The target is the LPS-binding protein of horseshoe crabs (Limulidae).

Target sequence: MGIFKVWFTIILVHLVHVTGEDNCTCVTDRSLEGKLMKHPSTPAVYQILDGCRRLVPNPPTYNNIYKNWECIQSNILEKLLCKCDSLSNGAELIKGSGDTVYLLSNGVKRPIADPETFNGFCFDWNKIKTYSDIVINSLSTGPIIIIK

Starting minibinder sequence: GPGFSRAELERIIREAQEALEESARIKSPEARERRDREIARRAAREFKRLLREMRRDQGATYADLDRALDRIMRGVRATFPPEFQRFLVRALLH

This is the structural model for those sequences.
């Protein structure tokens, strides 16, 4: 391995560290997409999105988008999933004049593929906020949210 | 405190190692991977049984179960190649 390849490998290891190559074995698992999980003895609630666990940062954010607190599955093994960026504080469900509902988080609107995905994430249909198409169209579009 | 013996942990790990050594003789990569995932599921069931028995039979707290999971994962990391570790972790989560 040449000097350049070693340096490039070191940089990739730092980037991959966020994706699960650290000192602990973690996995991503899209078959768990949409589930809400927490460890029974800690307050942190995680949304599985993109196959990794993403912190729901506080109860107001949780209450802003999800149906209820019964959706959360307690699981001591949740720490085995790779941790990705948290949902942003104040994340919300949004739409314009069309039928598409988006999750607005971290400055990006992510389209929710279909009602089955919406329900599978335990999102609440009554918590969707409608904005003008000017507002909706001004937001950067992120990857589709889809179960399977 | 609550836990399981080192011998029991080592037995589960050794049985999976032996099965993987046998699986390595399978020529088809697809068949070998299916077998390795099956081996991982079996080992995961054994590790989950240990954790359940700690909770049910020994009054283990969640802190006790966390320490036990850390013991399991240290043994797994020390013993198995990364691909099998991923199969095992996925099996534990399901």
């Amino acid at each position: 391995m040449g000097i350049f390849k070693v340096w490039f490998t070191i940089i990739l290891v730092h980037l991959v560290h966020v994706t699960g190559e650290d000192n602990c074995t973690c996995v991503t698992d899209r078959s768990l997409e949409g589930k809400l999980m927490k460890h029974p003895s800690t307050p942190a609630v995680y949304q599985i999105l993109d196959g990794c666990r993403r912190l729901v940062p506080n109860p107001p954010t949780y209450n802003n988008i999800y149906k209820n607190w019964e959706c959360i599955q307690s699981n001591i093994l949740e720490k085995l999933l790779c941790k990705c960026d948290s949902l942003s504080n104040g994340a919300e469900l949004i739409k314009g004049s069309g039928d598409t509902v988006y999750l607005l988080s971290n400055g990006v609107k992510r389209p929710i593929a279909d009602p089955e995905t919406f329900n599978g994430f335990c999102f609440d249909w009554n918590k969707i906020k409608t904005y003008s198409d000017i507002v909706i169209n001004s937001l950067s579009t992120g990857p589709i949210i889809i179960i399977k | 405190g609550p836990g399981f013996s080192r011998a029991e942990l080592e037995r589960i790990i050794r049985e999976a190692q032996e099965a993987l050594e046998e699986s390595a003789r399978i020529k088809s990569p697809e068949a070998r991977e299916r077998r390795d995932r099956e081996i991982a599921r079996r080992a995961a069931r054994e590790f989950k049984r240990l954790l359940r028995e700690m909770r049910r039979d020994q009054g283990a707290t969640y802190a006790d179960l966390d320490r036990a999971l850390d013991r399991i994962m240290r043994g797994v990391r020390a013993t198995f190649p990364p691909e099998f570790q991923r199969f095992l972790v996925r099996a534990l989560l399901h």

All structures and effects on binding described here are computed, not measured.

Round 1 makes the replacement L93F in helix 4 of the binder, where the leucine rests against target L77, L80 and L81. Predicted binding is improved, and this design becomes the incumbent, the one on which further replacements are made. The binder shifts its pose, and F93 keeps target L77 and L81, leaves L80 and reaches L32 and M37. Binder L92 gains target L77, binder Y62 and L65 lose their packing on target I76, and binder L69 trades target K79 for I76. The larger aromatic side chain probably fills this hydrophobic patch more completely.

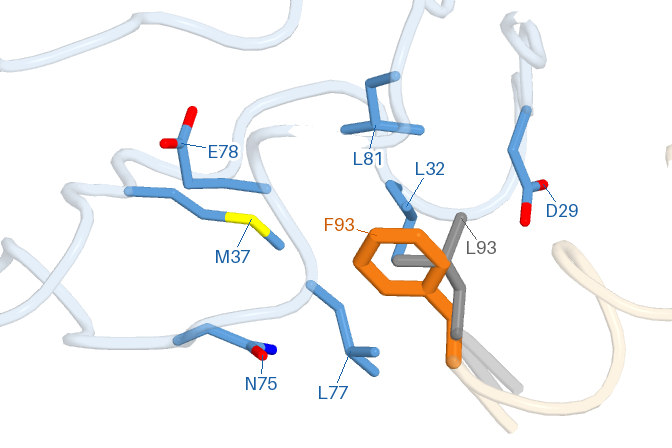
L93F near target L32, M37, L77 and L81, with the old binder laid onto the new pose, the old side chain in gray, the new one in orange and target residues in blue. Dashes in these pictures mark polar contacts in a single prediction; the text follows the consensus of the predictions, so the two can differ.

Round 2 tests R25W in helix 1, at an arginine with no persistent target contact. The variant is predicted to bind worse and is dropped. The tryptophan finds no steady partner either, while binder R90 loses its packing on target D29. The contacts do not explain how this distant replacement acts.

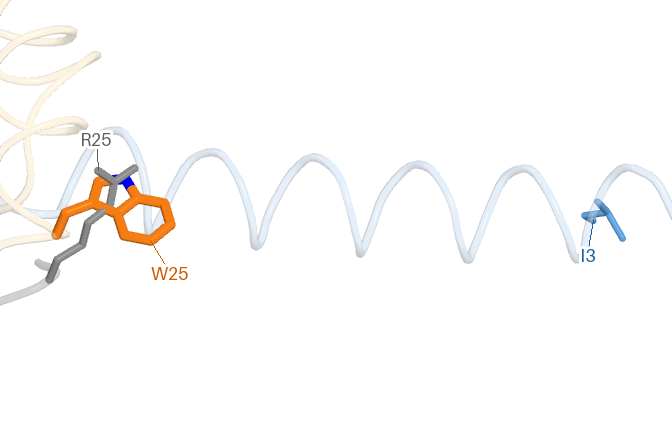
R25W, shown with target I3.

Round 3 introduces R77Y in helix 3, where the arginine only grazes target C24 and L80. The predicted loss is large, and R77 stays. The variant cannot be placed reliably on the target, so the cause is uncertain. A rigid ring may be harder to accommodate here than a flexible, charged chain.

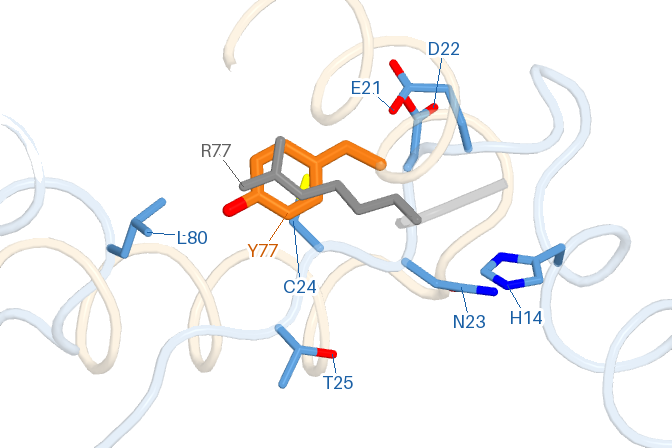
R77Y near target C24, T25 and L80, with the variant laid onto the earlier design's pose.

In round 4, F93I replaces the ring that contacts target L32, M37, L77 and L81. The modelled interface deteriorates sharply, so F93 is kept. In a shifted pose, I93 touches only target L80 and L81, and binder L69 and L92 lose target L80 and L77, respectively. The shorter, beta-branched isoleucine seems unable to reach across the patch.

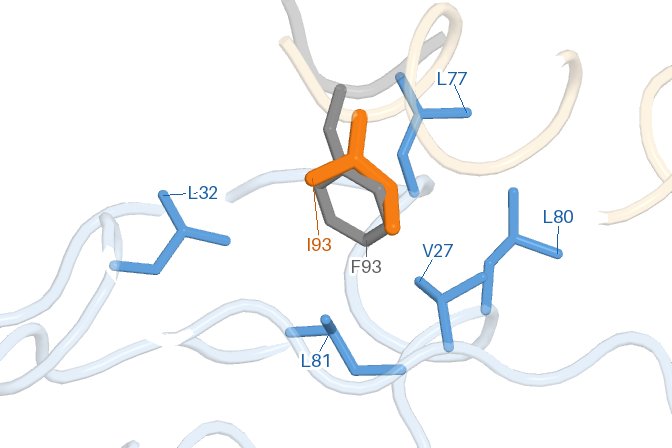
F93I among target L32, L77, L80 and L81, with the old binder laid onto the new pose.

Round 5 makes E21D at a helix 1 glutamate that has no lasting contact with the target. Predicted binding is essentially unchanged, and the incumbent keeps E21. The aspartate has no steady contact either, and shortening such a side chain while preserving its charge probably matters little.

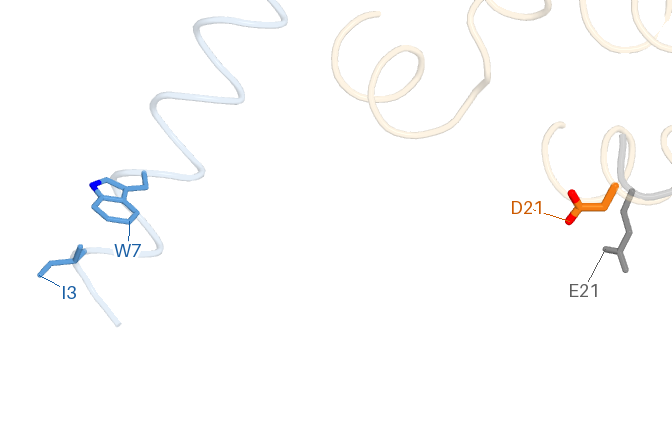
E21D, shown with target I3 and W7.

Round 6 tests L65I in helix 3, where the leucine lightly brushes target I76. Predicted binding is reduced, and L65 remains. I65 does pack against target I76, but binder L69 loses that same residue and binder L92 loses target L77. The new contact appears to come at the expense of more useful packing.

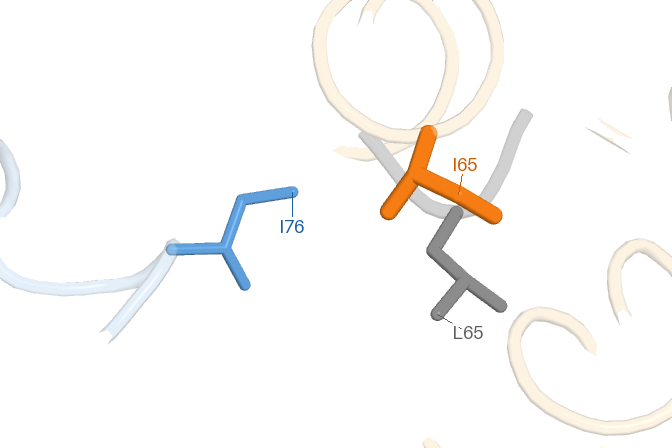
L65I beside target I76.

Round 7 introduces Y62D in helix 3, at a tyrosine that lies against target P40. The result is a predicted gain, and D62 joins F93 in the incumbent. The aspartate also packs on target P40, so the contacts do not account for the difference. One possibility is that its negative charge suits a position near the start of the helix.

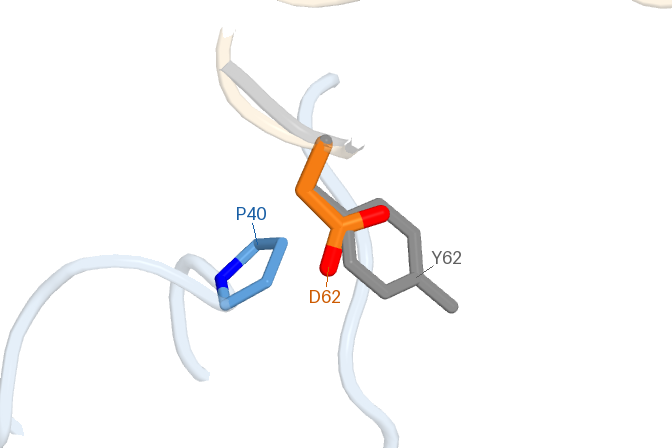
Y62D beside target P40, with the old binder laid onto the new pose.

In round 8, V89M alters a helix 4 valine that touches target V27 and L80. The modelled interface improves, and M89 is carried forward. The methionine keeps both partners and adds target T25 and C26. Binder R86 also gains target T25, although binder L69 loses target L80. A long, flexible side chain probably helps by lying along this target loop while staying in reach of L80.

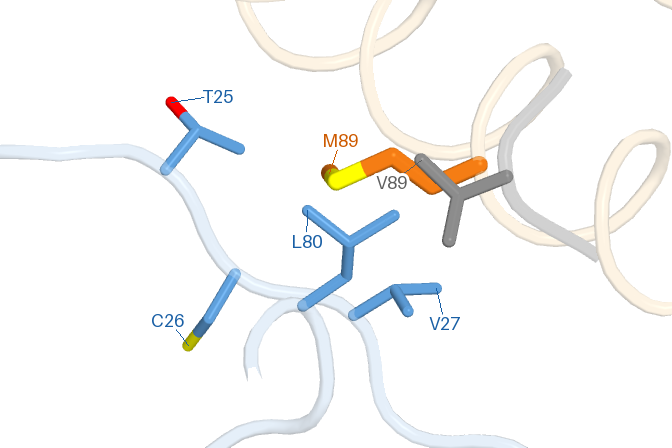
V89M with target T25, C26, V27 and L80.

Round 9 makes R86Q in helix 4, where the arginine packs against target T25 and V27. This design is predicted to bind worse and is set aside. Q86 keeps target V27 and forms a hydrogen bond to the backbone of target C26, but both it and binder Q85 lose their packing on target T25. The new bond apparently does not make up for the packing that the longer arginine supports.

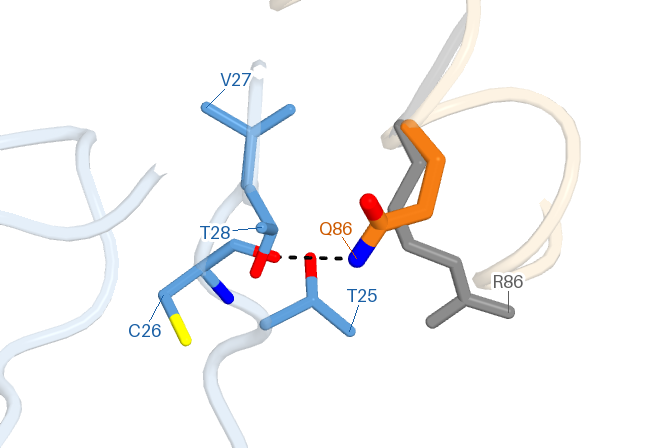
R86Q near target T25, C26 and V27, with the old binder laid onto the new pose.

Round 10 tests M89L at the methionine spanning target T25, C26, V27 and L80. Predicted binding is greatly reduced, and M89 stays. Leucine touches the same residues, while binder R86 loses target V27, a small change for so large an effect. The branched side chain may fit the loop less closely and displace its neighbor.

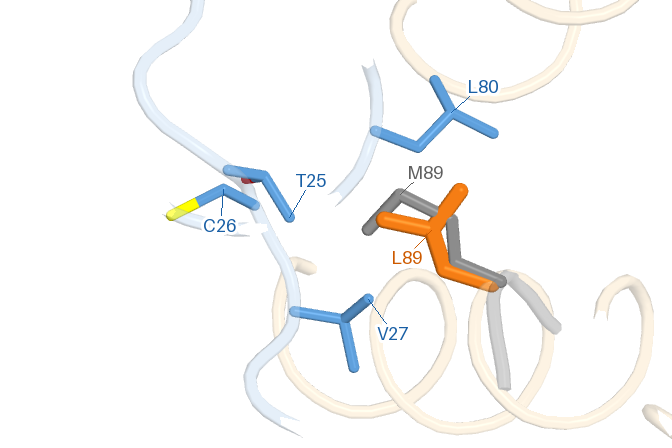
M89L with target T25, C26, V27 and L80, the old binder being laid onto the new pose.

Round 11 restores the starting residue through F93L, at a ring that now contacts target L32, L77 and L81. A predicted loss follows, and the incumbent retains F93. Leucine keeps these partners, but binder R86 loses target T25 and V27, binder L92 moves from target L77 to L80, and binder L69 gains target K79. The ring may therefore help to seat helix 4 as a whole.

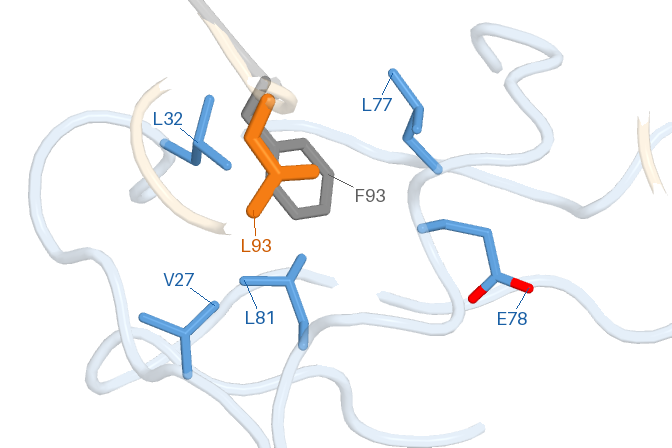
F93L among target L32, L77 and L81, with the old binder laid onto the new pose.

In round 12, R86N replaces the arginine lying on target T25 and V27. The modelled interface deteriorates, so R86 is kept. N86 makes only glancing contact with target C26 and V27, and binder Q85 again loses its packing on target T25. As with glutamine, a shorter, neutral side chain seems to cover this loop less well.

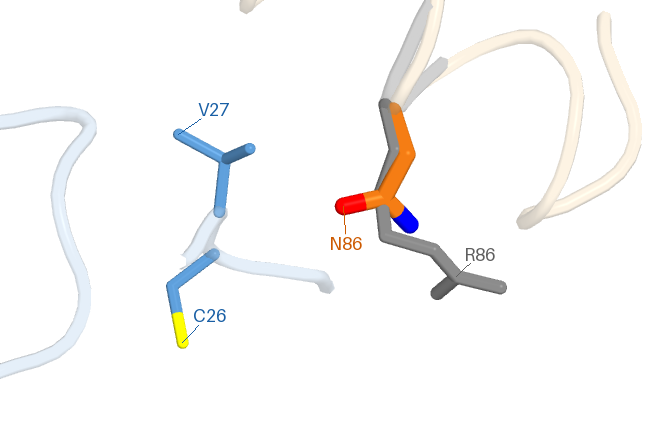
R86N near target C26 and V27, with the old binder laid onto the new pose.

Round 13 repeats F93I, now alongside D62 and M89, with the phenylalanine resting on target L32, L77 and L81. The variant is predicted to bind far worse and is discarded. I93 again reaches only target L80 and L81, while binder R86 loses target T25 and binder L92 loses target L77. The same result in both backgrounds suggests that isoleucine's shape is a poor match for the site.

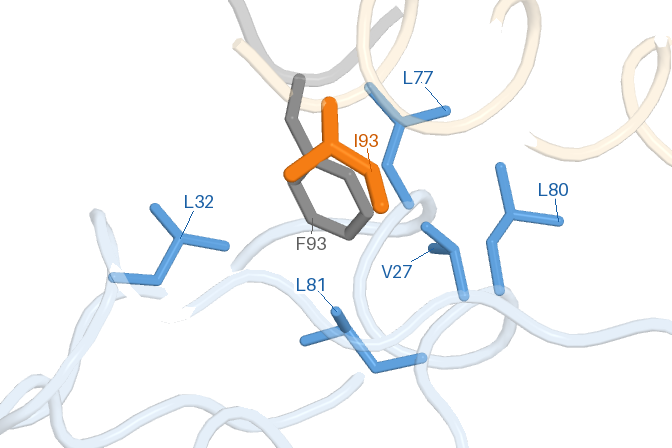
F93I with target V27, L32, L77, L80 and L81, the old binder being laid onto the new pose.

Round 14 introduces R90E in helix 4, where the arginine packs on target V27 and hydrogen-bonds to the backbone of target T28. There is a large predicted loss, and R90 remains. E90 still touches target V27, but the hydrogen bond is gone, as is the packing of binder R86 on V27. Glutamate cannot donate a hydrogen bond as arginine does, and its charge may be unfavorable near target D29.

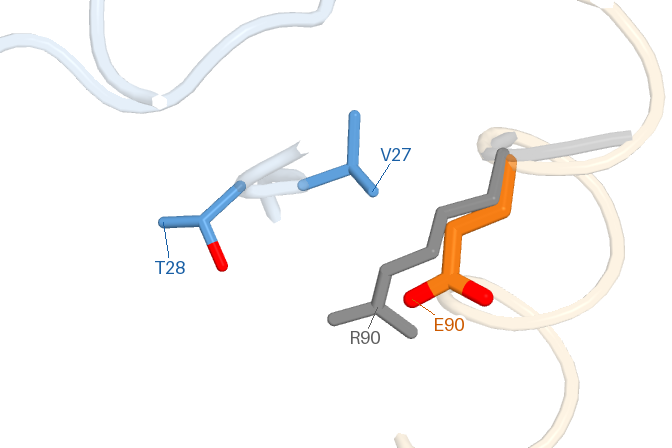
R90E beside target V27 and T28, with the old binder laid onto the new pose.

Round 15 makes M89Y at the methionine in contact with target T25, C26, V27 and L80. Predicted binding is reduced, leaving the incumbent as it is. Y89 keeps all of these but C26, and binder R86 loses target V27, although binder L69 and F93 gain target K79 and L80, respectively. The stiff ring probably follows the loop less well than methionine.

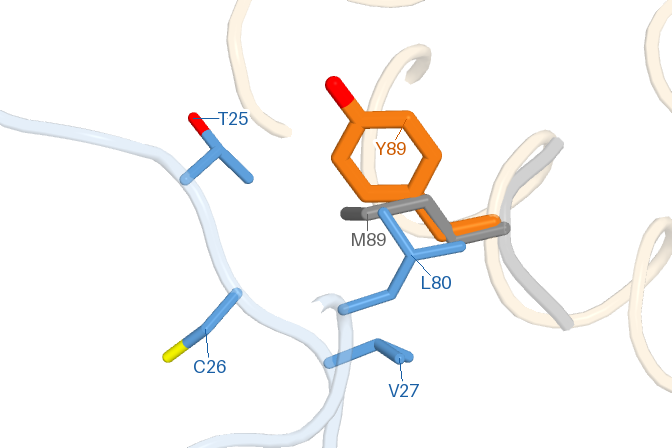
M89Y with target T25, C26, V27 and L80.

Round 16 tests L69I in helix 3, where the leucine sits against target I76 and L77. The modelled interface deteriorates severely, and L69 is retained. I69 has the same partners, while binder D66 gains target I76 and binder L92 loses target L77. These changes hardly explain the size of the effect, though branching next to the backbone may disturb the helix or its packing.

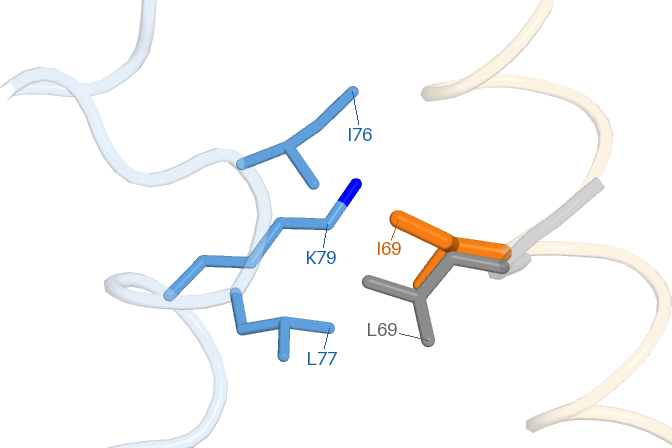
L69I near target I76, L77 and K79.

In round 17, L65F replaces the leucine that just reaches target I76. Predicted binding is much reduced, and the replacement is not adopted. No dependable pose emerges, so there are no new contacts to interpret. The bulkier ring may crowd either the interface or the binder's own helices.

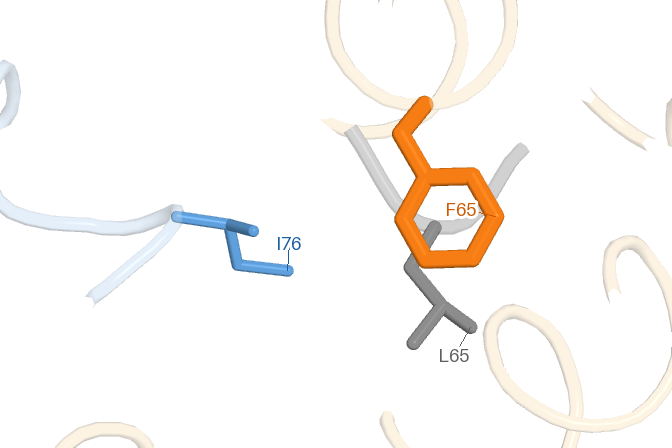
L65F, shown with target I76.

Round 18 introduces F93Y, adding a hydroxyl to the ring that lies on target L32, L77 and L81. The design is predicted to bind much worse, and F93 stays. Y93 keeps these contacts and adds a hydrogen bond to the backbone of target L77, while binder R86 loses target V27. Fitting a polar group into this hydrophobic site probably costs more than the bond returns.

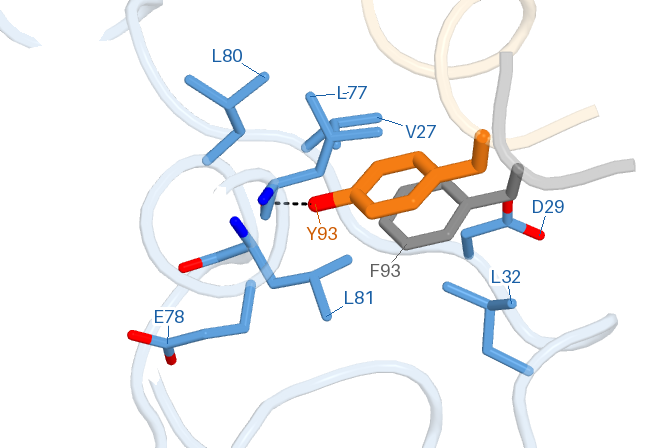
F93Y among target V27, L32, L77 and L81.

The best design overall is the incumbent from round 8, carrying Y62D, V89M and L93F. It is predicted to bind far better than the starting design, and its interface is modelled with confidence.

Final sequence: GPGFSRAELERIIREAQEALEESARIKSPEARERRDREIARRAAREFKRLLREMRRDQGATDADLDRALDRIMRGVRATFPPEFQRFLMRALFH

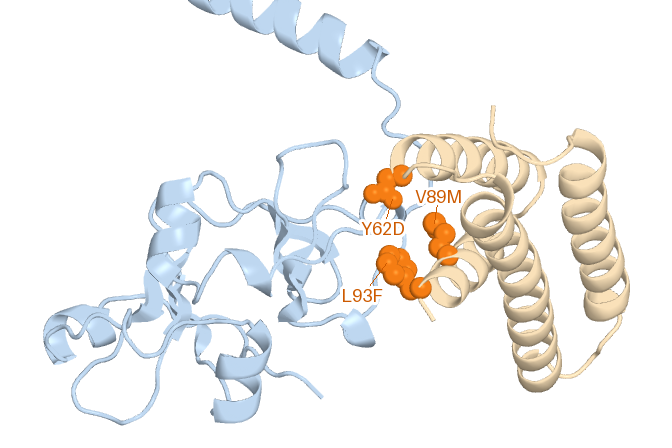
The whole final complex, with the target in pale blue, the binder in pale orange and the side chains that differ from the start as orange spheres.

The predictions favor a binder whose helices 3 and 4 meet the target's hydrophobic residues with closely matched shapes. Binder position 93 does best with phenylalanine against target L32, L77 and L81, position 89 with flexible methionine across target T25 to V27 and L80, and position 69 with leucine on target I76 and L77. Along the target loop from C24 to T28, arginine is preferred to the alternatives tried at binder positions 77, 86 and 90. Aspartate is favored over tyrosine at binder position 62, and leucine over isoleucine or phenylalanine at 65.

Other contacts in the final model are untested by replacement. Binder D66 and D70 form salt bridges with target K79, and binder M73 and L92 pack on target L80 and L77, respectively. Hydrogen bonds join binder D66 to target H39, binder Q85 to target T25, and binder H94 to target D29 and S31.

In the binder, the predictions argue most strongly against isoleucine at 69 or 93, tyrosine at 77 or 93, phenylalanine at 65, leucine at 89 and glutamate at 90, and less strongly against shorter amides at 86. They favor preserving the packing of neighboring residues over adding a hydrogen bond at its expense.